Side-chain replacements in a nanobody against a colicin immunity protein

The target is a colicin immunity protein from Neisseriaceae, possibly one domain of it: MTRTELIRLGERILAAEDDEALLEDLMAQFDRHVPHPEGSSLFFYPAGWNARSGSLADYAPTAEEVVDACLAYRPVCL

The starting binder, a nanobody numbered sequentially along its chain, is: QVQLVESGGGLVQPGGSLRLSCAASGFTLLKHVIAWFRQAPGKEREGVSWLAMIGGPPTYVDSVKDRFTISRHNANNTVYLQMNMLKPEDTAIYYCAAVYIKGFTDDAEDWDYWGQGTQVTVSS

Predicted complex (target, then binder):
Amino acid sequence: MTRTELIRLGERILAAEDDEALLEDLMAQFDRHVPHPEGSSLFFYPAGWNARSGSLADYAPTAEEVVDACLAYRPVCL
Amino acid sequence: QVQLVESGGGLVQPGGSLRLSCAASGFTLLKHVIAWFRQAPGKEREGVSWLAMIGGPPTYVDSVKDRFTISRHNANNTVYLQMNMLKPEDTAIYYCAAVYIKGFTDDAEDWDYWGQGTQVTVSS
């Protein structure tokens, strides 16, 4: 899947309304094509986020930003 | 009607285990962060554990880490809290709460939905 196709898929993920089956399917498709272990969850919360680290009010990535972060991921060596 | 319903509380001896459940009706939890809160007699309500239903790892306060496990079952629109190695200081009313993930704050007063609570008593 190309970078452009992943961005379009990410835009669909961000635009998904109350269709949980569609949202889960789109996220699974995205996750199969990126090396980042958190994958499509990065559309909703930042890498390494937890409830103790603070609010999500300022987290509003574009689909392009998430895709680029996912494709740039390199597995941590040792 | 939108509601959260907790169940699974009760009386247990120190060292024992309980599993709490929180079931949502009238809305789906998938786009929400779910938390368990507790309030002991004479104390303020405190957060215990948090889980984003869309994915990712759970979060715990240090006092329950390694003893409590939060898990999600999206197909049943339900969240569980497995409580092991219970101590008398865990005695409290336990509340389930939900907030839309984009509206998440650490301020409990800002959460959208609350259950009525379930009593957990740890006593010999």
């Amino acid at each position: 899947m190309t970078r452009t196709e992943l961005i379009r898929l990410g835009e669909r993920i961000l635009a998904a309304e109350d269709d949980e089956a569609l949202l889960e399917d789109l996220m699974a498709q995205f996750d199969r094509h990126v090396p980042h272990p958190e994958g499509s969850s990065l559309f909703f919360y930042p890498a390494g986020w937890n409830a103790r680290s603070g609010s999500l009010a300022d987290y509003a990535p574009t689909a392009e930003e998430v895709v680029d972060a996912c494709l740039a991921y390199r597995p941590v060596c040792l | 009607q939108v509601q959260l319903v907790e169940s699974g509380g009760g009386l247990v001896q120190p060292g024992g285990s309980l599993r709490l459940s929180c079931a949502a009706s009238g809305f789906t939890l998938l786009k929400h962060v779910i938390a368990w809160f507790r309030q002991a007699p004479g104390k303020e309500r405190e957060g215990v554990s948090w889980l984003a239903m869309i994915g990712g790892p759970p979060t715990y306060v240090d006092s329950v880490k390694d003893r409590f496990t939060i898990s999600r079952h999206n197909a049943n629109n339900t969240v569980y809290l497995q409580m092991n190695m219970l101590k008398p200081e865990d005695t409290a009313i336990y509340y389930c709460a939900a907030v839309y993930i984009k509206g998440f704050t650490d301020d409990a007063e800002d959460w959208d939905y609350w259950g009525q609570g379930t009593q957990v008593t740890v006593s010999s």

Every structure and every verdict on binding here comes from computation, not measurement.

1. The first mutant carries K31->G/G55->E/G56->D/I101->T, spread over all three binding loops (CDRs). The starting binder has no reliable pose, so the old residues have no assignable contacts. The mutant's complex is predicted to be looser. It has no reliable pose either, leaving the decline unexplained, and the start remains the working design.

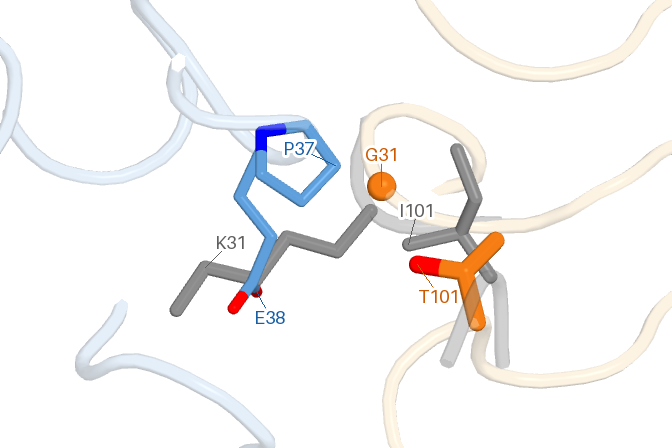
K31->G/I101->T near target P37 and E38, with the old binder overlaid on the new pose, old side chains gray, new ones orange and target residues blue. These views use one predicted model apiece and draw its polar contacts as dashes; the text counts only contacts that most of the models share.

2. Two replacements are made, L30->R/A52->V, in CDR1 and CDR2, still with no known contacts to lose. The predicted outcome is an improvement, and this becomes the working design. A pose emerges in which R30 lies against target E20 and L23, and V52 against target Y45 and W49. Positive charge near a glutamate and extra hydrocarbon beside aromatic rings could each help.

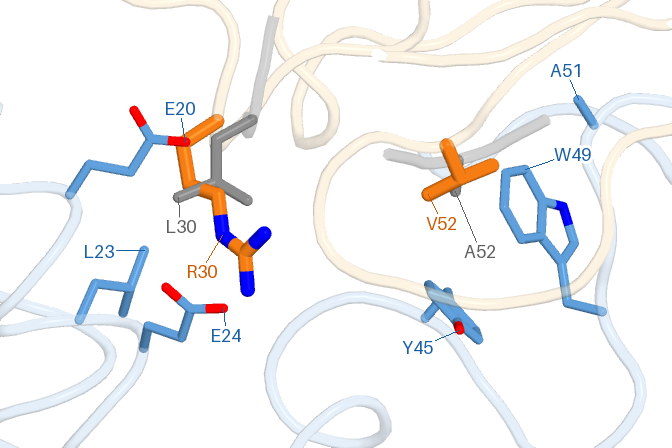
L30->R/A52->V with target E20, L23, Y45 and W49.

3. F104->Y alters a CDR3 ring that rests on target W49, A51 and G54 to L56, while its backbone hydrogen-bonds to target S55 and L56. The replacement is predicted to favor binding and is kept. Tyrosine preserves those bonds and most of the packing, and adds a hydrogen bond to the backbone of target A51. Its hydroxyl is the likely source of the gain.

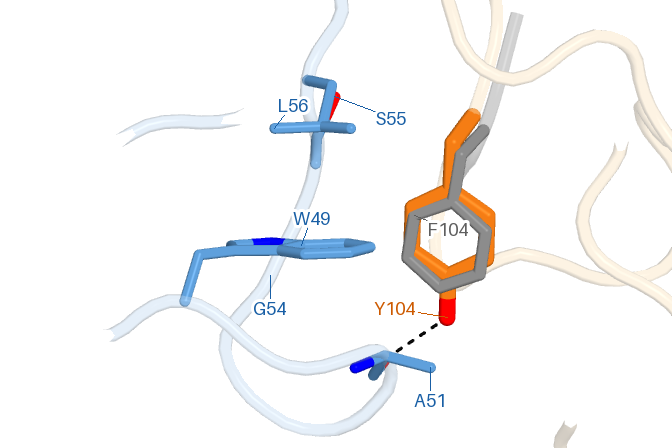
F104->Y with target W49, A51, G54, S55 and L56.

4. Next comes W50->Y/G56->S/T59->S/T105->F. In CDR2, W50 packs against target A51 and R52, T59 meets target N50 and R52, and G56 grazes target Y45; T105 in CDR3 brushes target S55. The complex is expected to be far looser, and the mutant is dropped. No dependable pose remains. Shrinking both side chains around target R52 may contribute, but no replacement can be singled out.

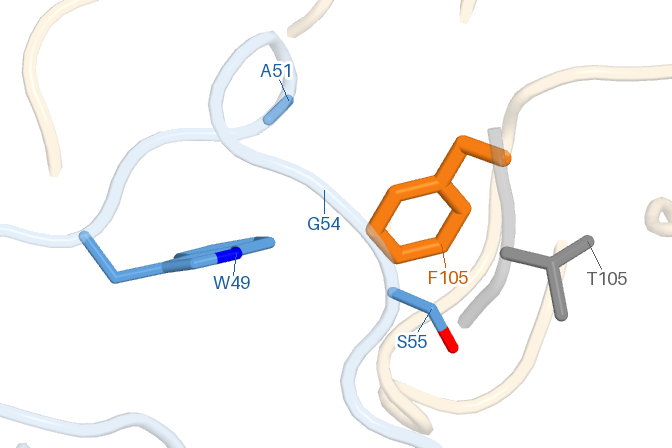
T105->F overlaid on the earlier pose, with target W49, A51, G54 and S55.

5. In I54->V/K102->N, the CDR2 isoleucine touches target F44 and Y45, and the CDR3 lysine hydrogen-bonds to the backbone of target F43. The model predicts a decline, so the working design stands. V54 keeps both aromatic neighbors, but N102 only skims target L56, and binder I101 leaves target Y45. These losses may outweigh a new salt bridge from binder K31 to target E17.

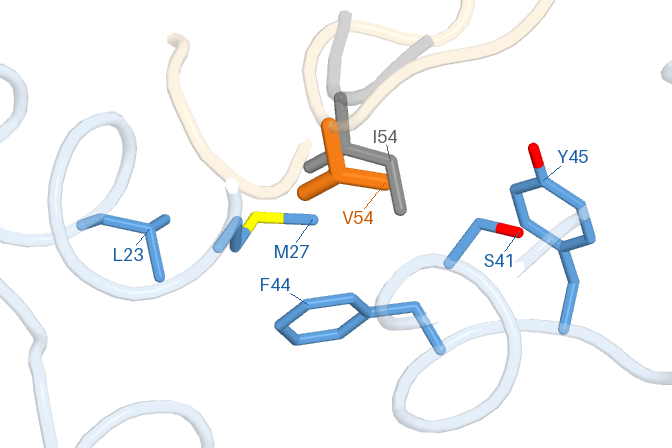
I54->V with target L23, M27, F44 and Y45.

6. K31->W replaces a CDR1 lysine that hydrogen-bonds to the backbone of target I13, L14 and A16 and lies along target L23 and F44. It is predicted to disfavor binding strongly and is discarded. Tryptophan packs against target E20, L23, M27 and F44, but the backbone bonds vanish, as does binder K102's bond to target F43. The lysine's ammonium group probably caps the exposed carbonyls at the end of a target helix, a job an indole ring cannot take over.

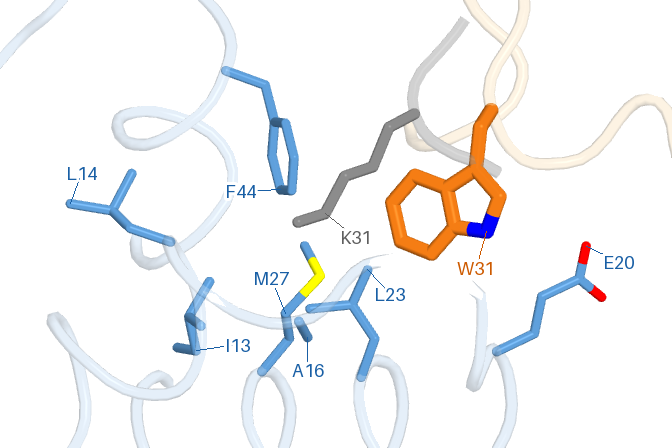
K31->W with target I13, L14, A16, L23 and F44.

7. The mutant R30->N/K102->I/Y104->F/T105->A alters R30's contact with target E20 and L23, the bonds from K102 and Y104 to the target backbone at F43 and A51, and T105's light touch on target S55. Its complex is predicted to be much looser, and it is set aside. The pose becomes uncertain. Giving up the hydroxyl gained in mutant 3 plausibly costs something, though the other replacements may share the blame.

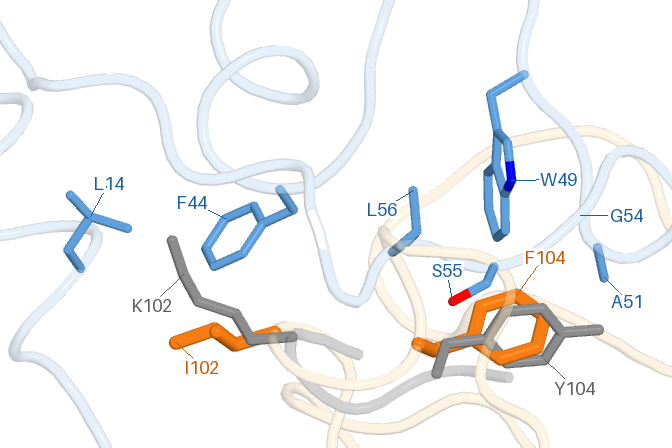
Y104->F/K102->I overlaid on the earlier pose, with target F44, W49, A51 and L56.

8. L29->S/V99->I/Y100->H/K102->N changes three residues in CDR1 and CDR3 that lack steady contacts, plus the lysine bonded to target F43. The computed result is an improvement, and all four enter the working design. H100 hydrogen-bonds to target E17 and the S29 backbone to target E20, while I99 stays out of contact and N102 touches only lightly. Binder T28 reaches target E20, and salt bridges join binder K31 to target E17 and binder D62 to target R52. This polar network may more than repay the lost F43 bond.

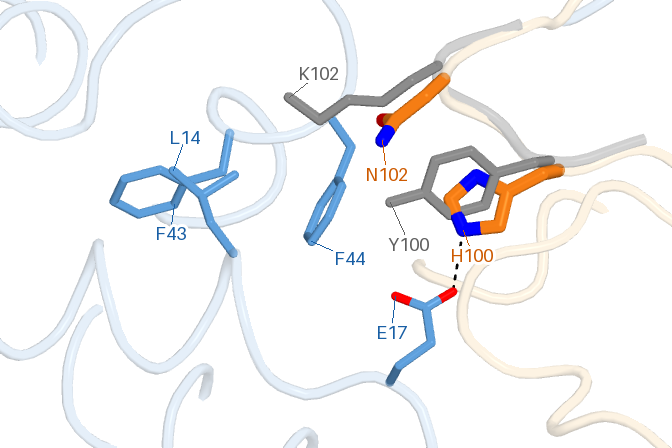
K102->N/Y100->H with target L14, E17, F43 and F44.

9. I54->V is now made alone, at an isoleucine that here contacts target L23, M27, F44 and Y45. Its predicted influence on binding is about neutral, and I54 stays. Valine retains only the aromatic partners, suggesting that the extra reach toward target L23 and M27 matters little.

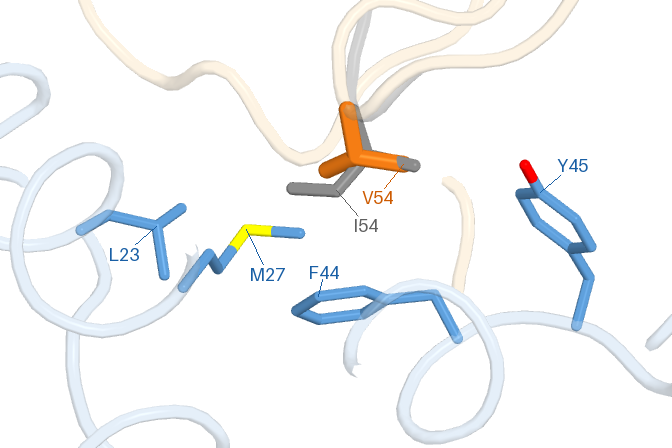
I54->V with target L23, M27, F44 and Y45.

10. S29->D/G55->E replaces residues in CDR1 and CDR2 whose backbones hydrogen-bond to target E20 and Y45, respectively. The complex is modelled as far looser, and neither is retained. There is no trustworthy pose to inspect. Repulsion from this acidic target, especially between binder D29 and target E20, is one possible cause.

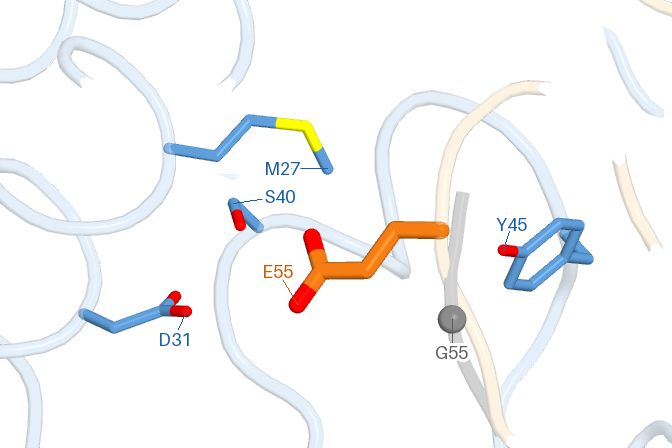
G55->E with target M27, D31, S40 and Y45.

11. K31->R/G55->T/I101->K/N102->Y involves the helix-capping lysine, the glycine bonded to target Y45, a CDR3 isoleucine nestled against target F44, Y45 and L56, and the lightly touching asparagine. A steep decline is predicted, leaving the working design unchanged. No clear pose survives. Arginine may fit the lysine's site poorly, and K101 would bring charge into a hydrophobic patch, but these effects cannot be separated.

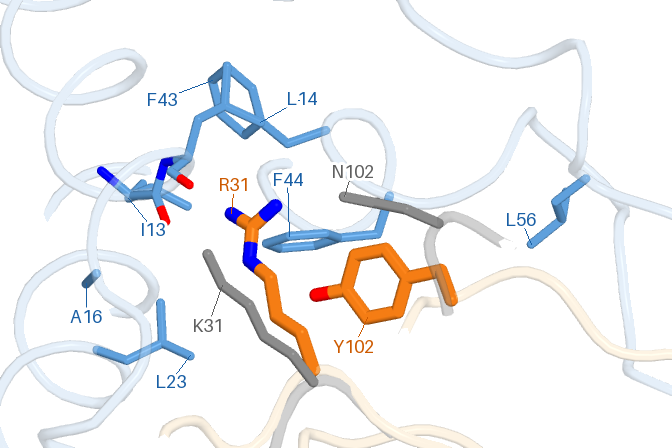
K31->R/N102->Y overlaid on the earlier pose, with target I13, L14, A16, F44 and L56.

12. I54->T puts a hydroxyl where isoleucine meets target L23, M27, F44 and Y45. This is predicted to disfavor binding and is not adopted. Threonine holds only target F44, although binder I101 picks up target W49. Because the similarly sized valine is tolerated, polarity is the likelier problem.

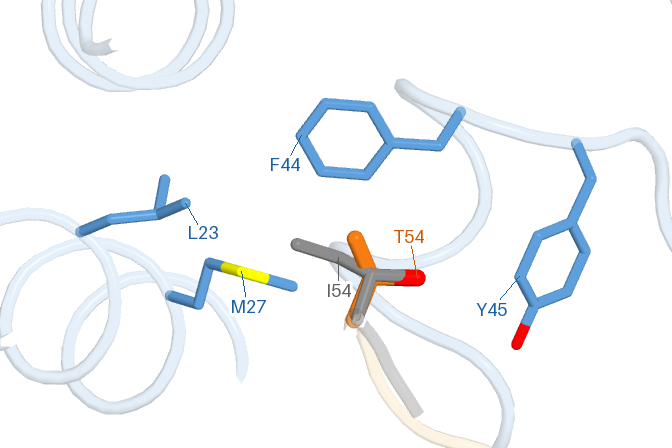
I54->T with target L23, M27, F44 and Y45.

13. I101->L/T105->L changes the CDR3 residues that pack against target F44, Y45 and L56 and that graze target S55, respectively. The complex is expected to be much looser, so the pair is rejected. The pose is no longer reliable, and contacts offer no explanation. Leucine's different branching at 101 or its added bulk at 105 might upset the loop.

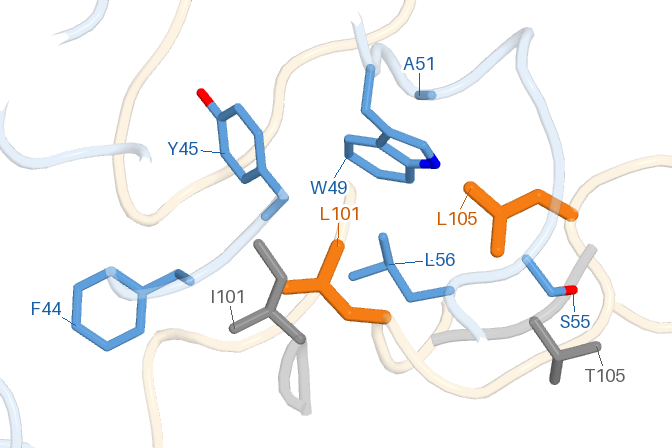
I101->L/T105->L with target F44, Y45, S55 and L56.

14. In R30->S/I54->V/G55->D/P57->L, R30 lies against target E20 and L23, with a backbone bond to the former, and I54 occupies its hydrophobic patch. G55 bonds to target Y45, and P57 in CDR2 has no steady partner. Binding is predicted to improve, making this the working design. L57 now packs against target Y45, W49 and N50, D55 packs and bonds with target Y45, and binder T59 bonds to the backbone of target A51. S30 still touches target E20 and V54 meets target L23, M27 and F44, though binder S29 loses its bond. Fuller CDR2 coverage probably drives the gain, with no single replacement isolated.

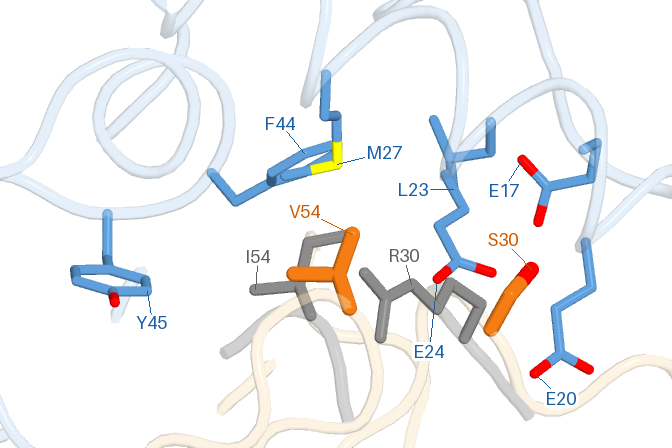
I54->V/R30->S with target E20, L23, M27, F44 and Y45.

15. I101->F/Y104->M replaces the isoleucine on target F44 and L56 and the tyrosine bonded to target A51. The pair is predicted to disfavor binding heavily and is dropped. F101 keeps the same partners and M104 its backbone bonds, but the A51 bond and the packing on target G54 disappear. Binder L57 also leaves target W49, while binder T28 gains a bond to target E17's backbone. Loss of the tyrosine is a plausible cause, although F101 may contribute.

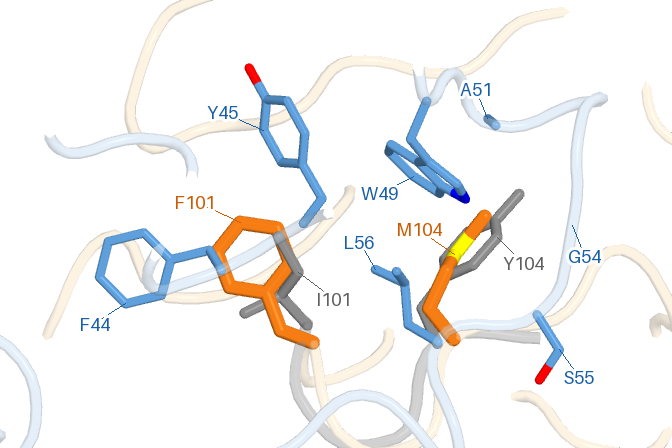
Y104->M/I101->F with target F44, W49, A51, G54 and L56.

16. V54->T/L57->F/T59->S/Y104->F alters V54 on target L23, M27 and F44, L57 on target Y45, W49 and N50, T59 on target N50 to R52, and Y104 with its bond to target A51. The complex is predicted to be far looser, and the working design is retained. F57 keeps its partners, but T54 loses target L23, S59 loses target N50 and R52, and F104 cannot make the hydroxyl bond. New contacts from binder S29 to target E17 and binder V52 to target Y45 apparently fail to compensate. The cost agrees with mutants 3 and 12.

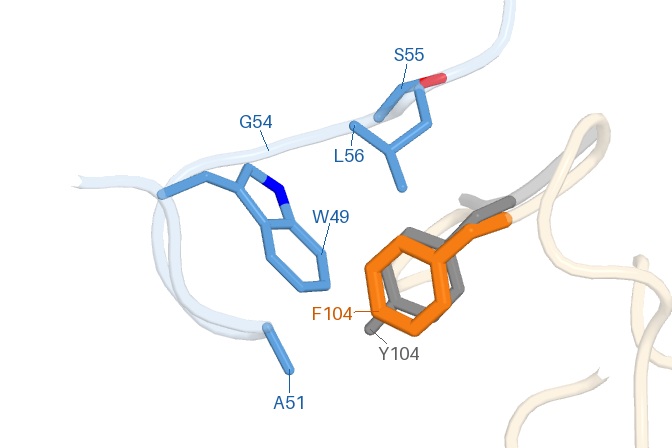
Y104->F with target W49, A51, G54, S55 and L56.

The best design is mutant 14, which builds on mutants 2, 3 and 8. It has a confidently modelled interface and is predicted to bind far better than the start: QVQLVESGGGLVQPGGSLRLSCAASGFTSSKHVIAWFRQAPGKEREGVSWLVMVDGLPTYVDSVKDRFTISRHNANNTVYLQMNMLKPEDTAIYYCAAIHINGYTDDAEDWDYWGQGTQVTVSS

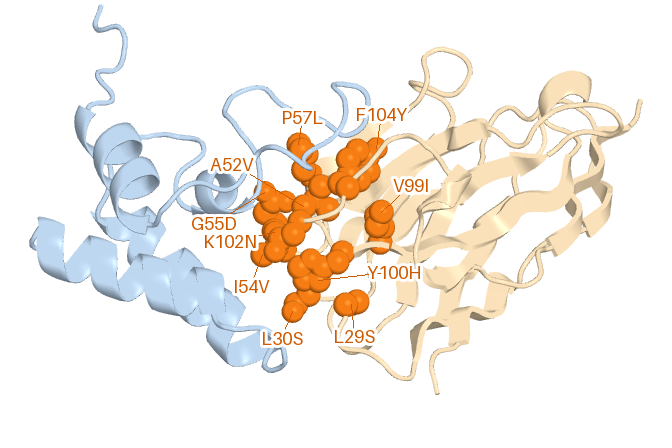
The whole final complex, with the target pale blue, the binder pale orange and side chains that differ from the start as orange spheres.

Against this target, the predictions favor a binder that combines hydrogen bonds to exposed backbone with hydrophobic packing. Single replacements give the clearest evidence: lysine at 31 to bond with the target backbone at I13, L14 and A16, tyrosine at 104 to pack on target W49 and bond to A51, and isoleucine or valine at 54 beside target F44.

Less directly, they favor W50, V52, L57 and T59 along the target's W49 to R52 stretch, I101 on target F44 and L56, and D55 at target Y45. Charged and polar partners complete the interface, with binder K31 and H100 at target E17, and framework D62 and R72 forming salt bridges with target R52 and E20.

The predictions argue against tryptophan at 31, threonine at 54 and removing the hydroxyl at 104. Replacements at 101 and 105, and glutamate at 55, also accompany predicted losses, but only in combinations, so those warnings are less certain.